# Side-chain swaps in a minibinder against a Planctomycetota STAS/SEC14 domain-containing protein

The surface covered by the binder was a largely helical face of a STAS/SEC14 domain-containing protein from Planctomycetota, where alanines and other nonpolar residues lay among glutamines and charged side chains. The 64-residue minibinder rested two helices against it.

Target sequence: MASLSGFRPLNVEQLLEAVEQLSPTERQAFQLRLVARQGENDGSSPDEETLIRAALARLPDAAERRLRRLIARSEQGRLTPKELTDYQSLAREAQRIDAARAEALADLARRRRQSVRAVKAAIEHEGRADDA

Starting binder: MTKKEQLKLLDEFIKESKEFLKRIKDRYSSDGELNDSDLEDIIDLFYIYIERFEKLYERMKKYN

In silico complex, binder last:
Amino acid sequence: MASLSGFRPLNVEQLLEAVEQLSPTERQAFQLRLVARQGENDGSSPDEETLIRAALARLPDAAERRLRRLIARSEQGRLTPKELTDYQSLAREAQRIDAARAEALADLARRRRQSVRAVKAAIEHEGRADDA
Amino acid sequence: MTKKEQLKLLDEFIKESKEFLKRIKDRYSSDGELNDSDLEDIIDLFYIYIERFEKLYERMKKYN
Repeated sequence: MASLSGFRPLNVEQLLEAVEQLSPTERQAFQLRLVARQGENDGSSPDEETLIRAALARLPDAAERRLRRLIARSEQGRLTPKELTDYQSLAREAQRIDAARAEALADLARRRRQSVRAVKAAIEHEGRADDA
Repeated sequence: MTKKEQLKLLDEFIKESKEFLKRIKDRYSSDGELNDSDLEDIIDLFYIYIERFEKLYERMKKYN
């Protein structure tokens, strides 16, 4: 009974149709909750230190070593089904971190009116100054 | 887990990765145009994983 065919991403028009089927009271409640969620997520922009931390984020060393080993086993054709699941999970986490880094770098570049390259150099320099 | 299920998981990961890559390009490029030099290293990491998983998918498909 796998739900193989039961899941599809909704497009904006399908979402709008679903919202329009709500009663007026339900629609108002939905709008209030949507605004509240947006205010928590994007109305309160992360501070610059949070963005710098995200821009410098990396997989933990142990996870990176495990991922490298799984990559090697994959290229050798030696992945077990369990190792395939582990590989996808670690690769997904690495990509999630990389996507968050791109978002943080772009946001910092926009705020500072600098290129991403300039931001990378600046936050790397700032990090070394703090360590010293 | 069957080979069919494994291939489906790989295909889903590849599609998700391409969708993330597209969202990064669309959201953070000026006027919908990606500034390759600004985010090139991160974009390359996405392409590397996509290529690795596509090769893995094709190898598994060939052997059953």

All structures and effects described here were derived by computation, and none was measured. Each variant carried one swap and was compared with the current lead, initially the starting binder.

## Contacts near the binder's termini

L10Y replaced a leucine in binder helix 1 that packed against target Leu84 and Gln88. Predicted binding was greatly reduced, and the swap was dropped. Tyrosine kept only the Leu84 contact, while binder Leu9 now packed on target Gln88. The rigid ring was probably too bulky for this spot.

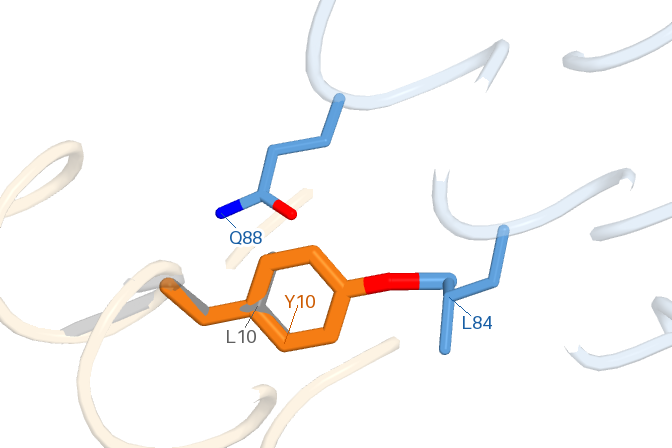
L10Y beside target Leu84 and Gln88, with the old binder laid onto the new pose; in close-ups the old side chain is gray, the new one orange and target residues blue. Only one of the repeated predictions is pictured each time, with dashes for its possible hydrogen bonds; the text follows the consensus of the predictions, so the two can differ.

R59K changed an arginine in binder helix 2 that hydrogen-bonded to the backbone of target Ser74. Predicted binding was essentially unchanged, so arginine stayed. Lysine only grazed target Ser74 and Glu75, suggesting that the hydrogen bond was dispensable when a long, positive side chain remained.

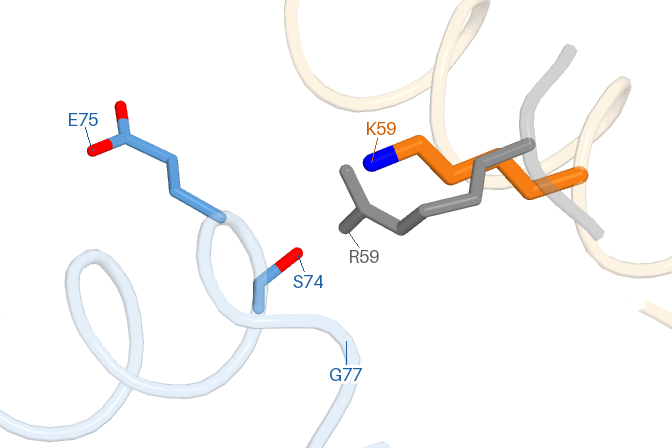
R59K with target Ser74, Glu75 and Gly77.

K8R altered a helix 1 lysine with no persistent target contact. The swap made no appreciable difference to predicted binding and was not kept. Arginine also made no lasting contact. Salt bridges appeared elsewhere, from binder Asp31 to target Arg110 and binder Arg52 to target Glu75, without evident benefit.

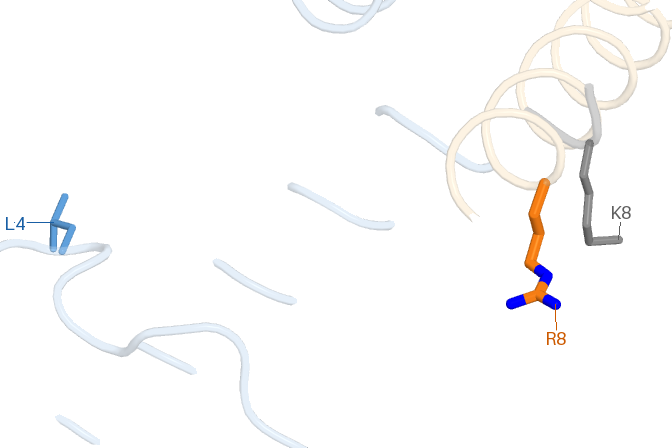
K8R with target Leu4.

## Along the target helix from Pro81 to Arg110

Y28F removed the hydroxyl from a helix 1 tyrosine that packed on target Ala106. Predicted binding was improved, and this variant became the current lead. Phenylalanine touched both Ala102 and Ala106 of the target. Binder Phe20 and Arg27 gained contacts with target Arg96 and Glu103, respectively, while binder Phe13 lost target Gln95. Alanine side chains offer a hydroxyl no partner, so a wholly nonpolar ring probably settled against them more easily.

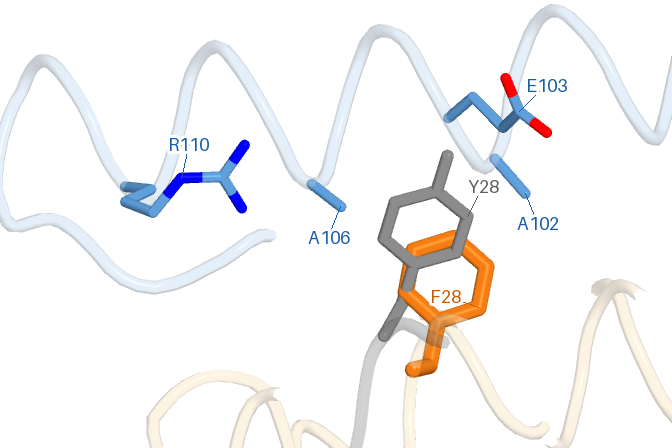
Y28F with target Ala102, Glu103, Ala106 and Arg110.

F13L exchanged a helix 1 ring that lay on target Ala91 and Arg92. The swap was predicted to weaken binding and was discarded. Leucine touched target Gln88 and Arg92 but missed Ala91, and binder Leu9, Leu10 and Phe20 each lost a contact. New contacts elsewhere did not compensate, suggesting that the ring's breadth helped seat helix 1.

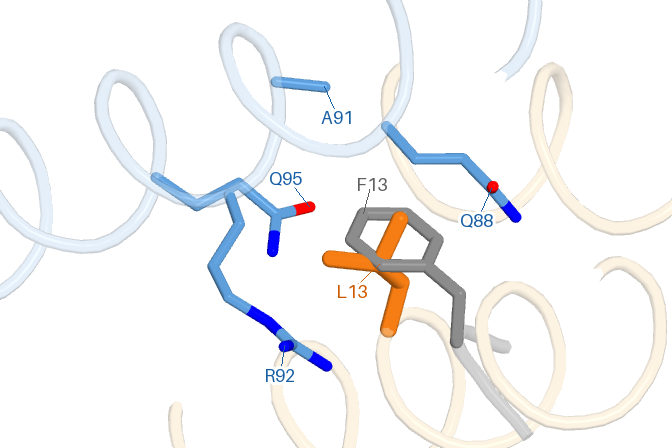
F13L with target Gln88, Ala91, Arg92 and Gln95.

E16T replaced a helix 1 glutamate that formed a salt bridge with target Arg92. Predicted binding stayed about the same, and glutamate was retained. Threonine made no steady contact, while binder Phe13 regained target Gln95. The bridge probably contributed little, as is common for charge pairs that compete with water.

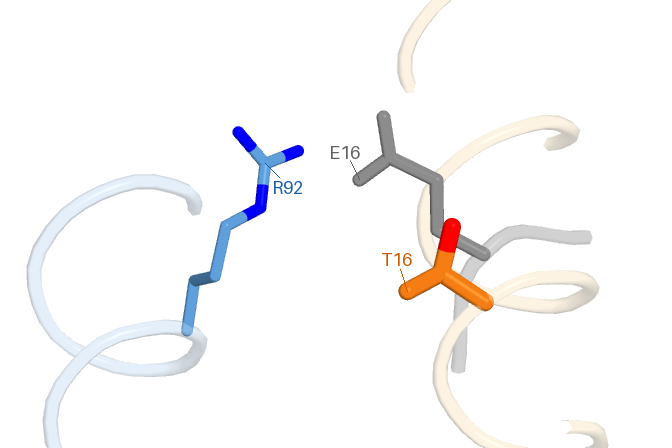
E16T with target Arg92.

F53W enlarged a helix 2 ring that packed on target Tyr87, Gln88 and Ala91. This was predicted to weaken binding sharply, so phenylalanine stayed. Tryptophan kept Tyr87 and Ala91 and hydrogen-bonded to target Gln95, but lost Gln88. Binder Gln6, Leu9 and Leu10 also lost contacts, as though the larger ring had pushed the start of helix 1 away.

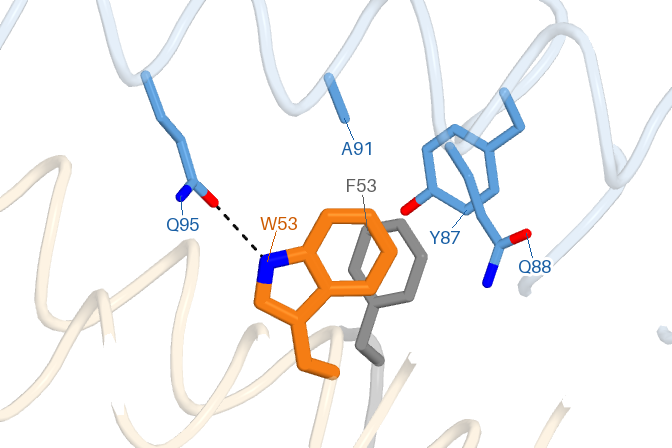
F53W with target Tyr87, Gln88, Ala91 and Gln95.

Q6M replaced a helix 1 glutamine resting on target Pro81 and Leu84. Predicted binding was effectively unchanged, and the swap was not adopted. Methionine, which has a similar length, touched the same residues, so the amide appeared unnecessary.

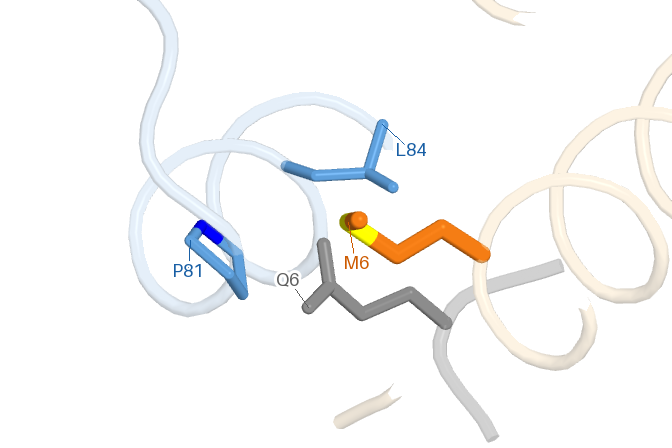
Q6M with target Pro81 and Leu84.

## The loops and rim

L34F changed a leucine in the loop between the binder's helices that touched target Ala106. With predicted binding about level, the current lead stood. Phenylalanine found no steady partner, implying that the leucine's contact had mattered little.

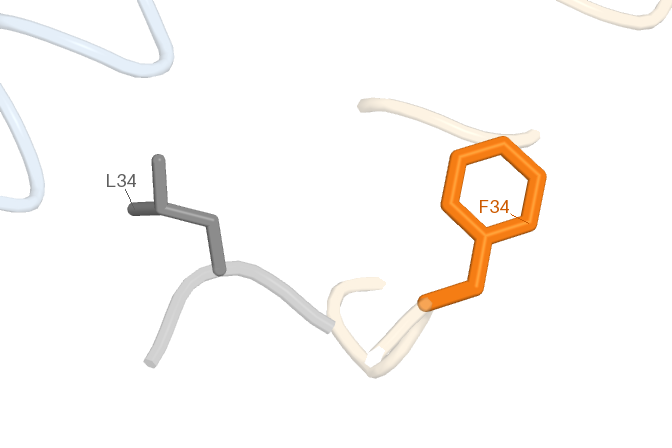
L34F with the old binder laid onto the new pose and no target residue close enough to draw.

L45R put a charge in place of a helix 2 leucine that only brushed target Asp98. The variant left predicted binding essentially unchanged and was set aside. Arginine formed a salt bridge with Asp98, but binder Phe46 lost its packing there and binder Phe20 lost target Arg96. These changes may have offset one another.

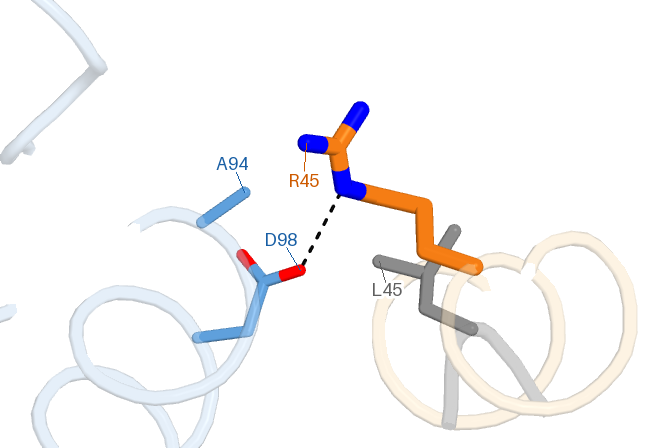
L45R with target Ala94 and Asp98.

R59F substituted a ring for the binder arginine that bonded to the backbone of target Ser74. Predicted binding was reduced, and arginine was kept. Phenylalanine packed on target Gly77 instead, and binder Gln6 lost target Pro81. Given the lysine result, the loss of charge or flexibility was a likelier cause than the missing hydrogen bond alone.

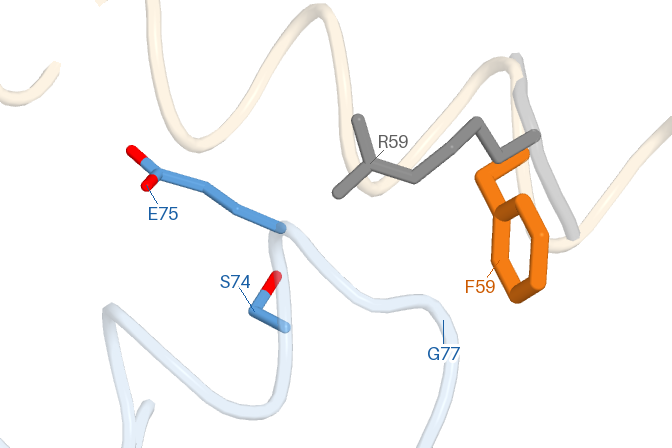
R59F with target Ser74, Glu75 and Gly77.

M1L changed the binder's first residue, which made only glancing contact with target Thr85. No real change in binding was predicted, and methionine stayed. Leucine had no steady contact, consistent with a terminus that contributed little.

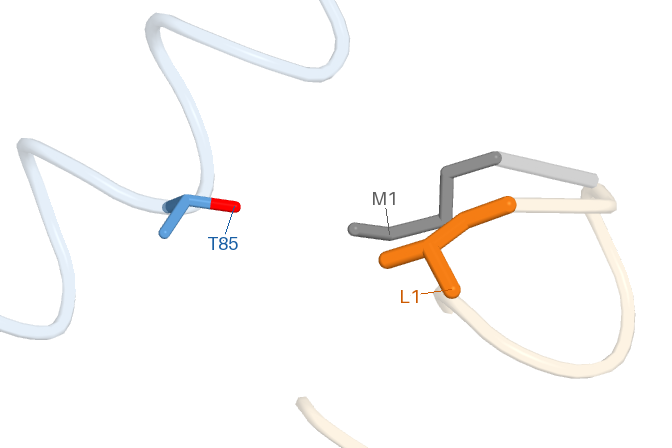
M1L with target Thr85.

## The face of binder helix 2

R52H replaced a binder arginine that packed on target Ile71. The swap was predicted to weaken binding and was not carried forward. Histidine kept Ile71 and added a hydrogen bond to target Tyr87, while contacts shifted at the helix's other end. These contacts did not readily explain the result, although losing a positive charge near target Glu75 may have contributed.

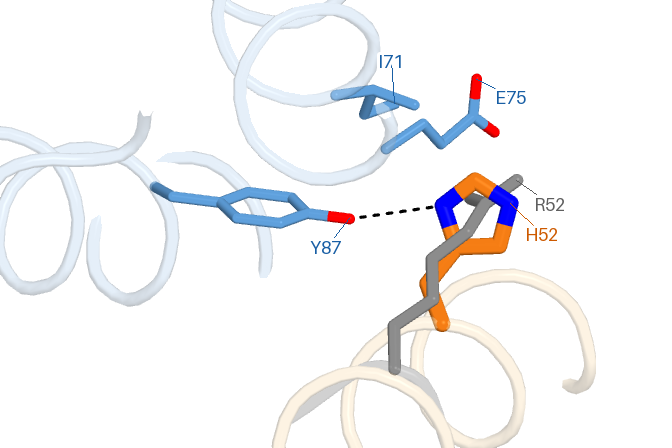
R52H with target Ile71, Glu75 and Tyr87.

L56R introduced a charge where the binder's leucine packed on target Leu79 and Tyr87. Predicted binding was reduced, so leucine remained. Arginine merely skimmed target Ser74, Gly77 and Leu79, and binder Phe20 and Ile24 lost their packing on target Ala99. The nonpolar patch probably suited a compact hydrophobic group better than a charge that needs water or a partner.

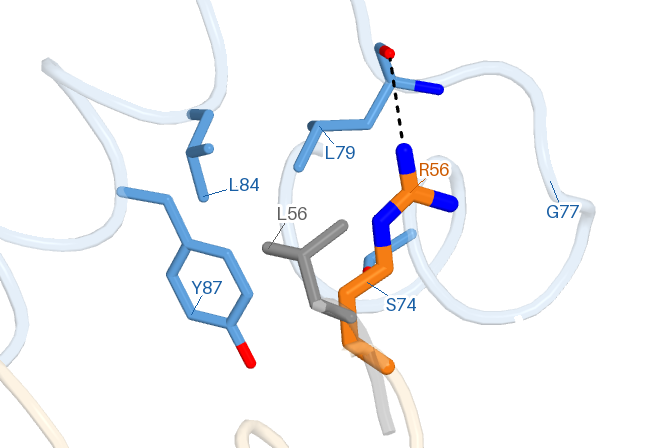
L56R with target Ser74, Gly77, Leu79, Leu84 and Tyr87.

I42L moved the branch point of a binder side chain that packed on target Asp98, Arg101 and Ala102. The swap was predicted to strengthen binding, and the variant became the current lead. Leucine lay against a more nonpolar set of target residues: Ala102, Leu105 and Val116. Nearby, binder Asp38 hydrogen-bonded to the backbone of target Val116 and binder Asp41 paired with target Arg117, although binder Leu39 lost Val116. Since the two isomers are the same size, a better match of shape was the likely cause.

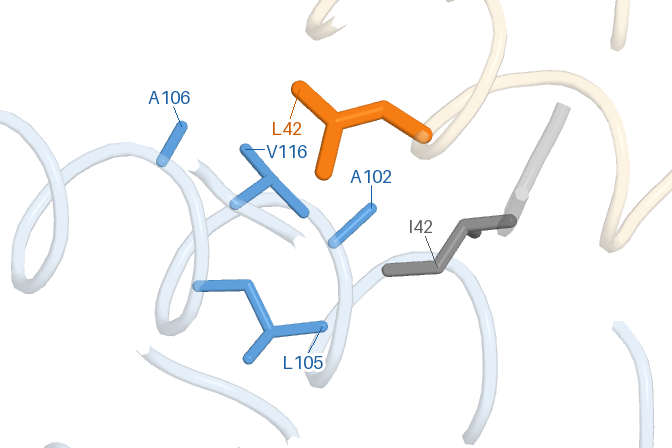
I42L with target Ala102, Leu105, Ala106 and Val116, the old binder laid onto the new pose.

F46L trimmed a binder ring that packed on target Asp98 and Ala99. Predicted binding was about the same, and phenylalanine was retained. Leucine preserved both contacts, while binder Leu45 shifted from target Asp98 to Ala102. A medium-sized nonpolar side chain apparently sufficed here.

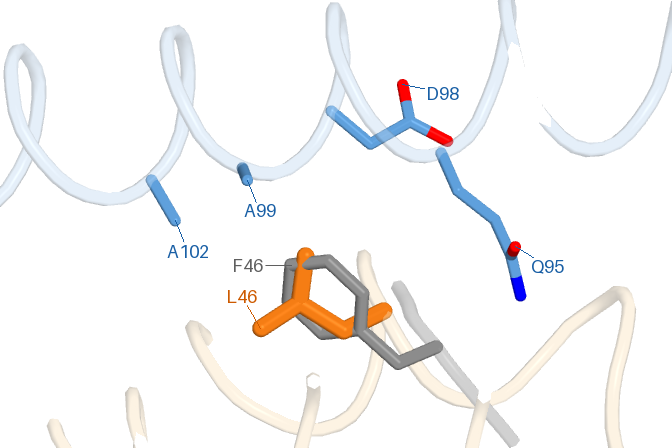
F46L with target Gln95, Asp98, Ala99 and Ala102.

## Around target Pro81 and Ser74

Q6N removed one methylene from the binder glutamine that lay on target Pro81 and Leu84. Predicted binding was greatly reduced, and the swap was dropped. Asparagine touched Leu84 but no longer reached Pro81. Because methionine had been tolerated, length seemed more important than the amide, though asparagine's lower helix propensity may also have contributed.

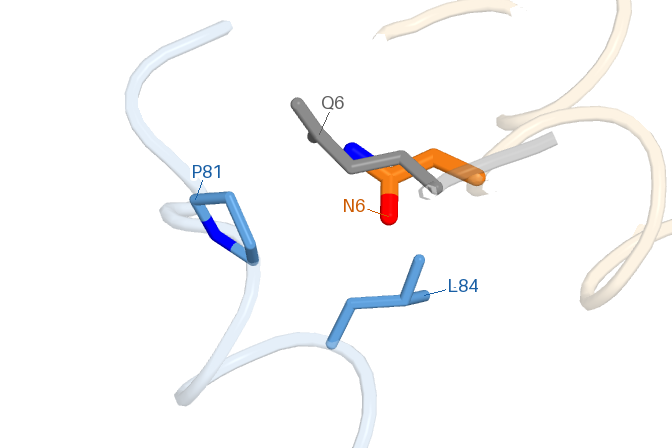
Q6N with target Pro81 and Leu84.

R59H placed a short, mostly neutral ring where the binder's arginine bonded to the backbone of target Ser74. This was predicted to weaken binding, leaving the current lead in place. Histidine made no lasting target contact. Together with the lysine and phenylalanine variants, this suggested a preference for a flexible, positive side chain, perhaps because target Glu75 lay nearby.

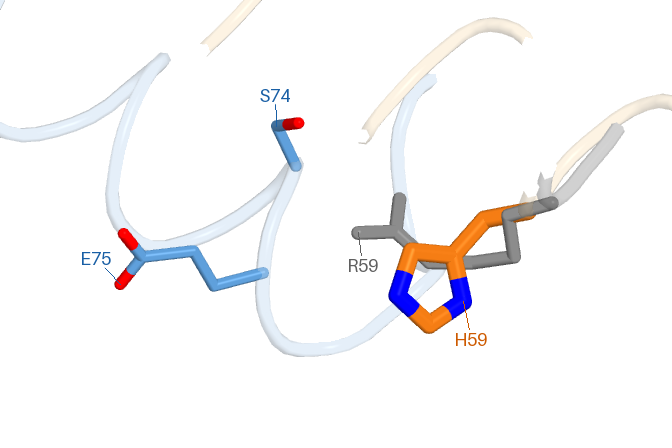
R59H with target Ser74 and Glu75.

## The resulting complex

The best design overall carried Y28F+I42L. Its predicted binding was improved over the starting binder, and its interface was modelled with confidence.

Final binder: MTKKEQLKLLDEFIKESKEFLKRIKDRFSSDGELNDSDLEDLIDLFYIYIERFEKLYERMKKYN

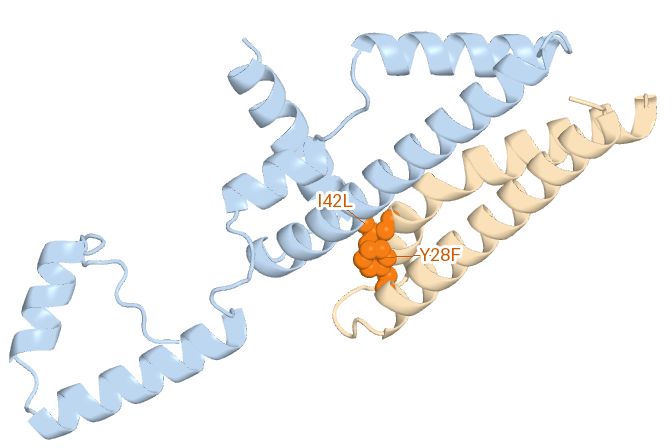
The whole final complex, with the target in pale blue, the binder in pale orange and the side chains that differ from the start as orange spheres.

## What the target wants from a binder

The predictions favored closely fitted nonpolar side chains in two regions. Against the target patch of Ala102, Leu105, Ala106 and Val116, they preferred phenylalanine to tyrosine at binder position 28 and leucine to isoleucine at 42. Around target Leu84, Tyr87, Gln88 and Ala91, they favored leucine at binder positions 10 and 56 and phenylalanine at 13 and 53. Binder position 6 called for enough length to reach target Pro81, supplied by glutamine or methionine. Arginine was preferred to histidine at binder position 52, and arginine or lysine suited 59.

The swaps to avoid, by these predictions, were added bulk at binder positions 10 and 53, shorter side chains at 6 and 13, arginine at 56, and rings at 52 and 59. Binder positions 1, 8, 16, 34, 45 and 46 tolerated the swaps tried. Neither adding a salt bridge at 45 nor removing one at 16 shifted predicted binding appreciably, so the predictions favored attention to nonpolar fit ahead of extra charge pairs.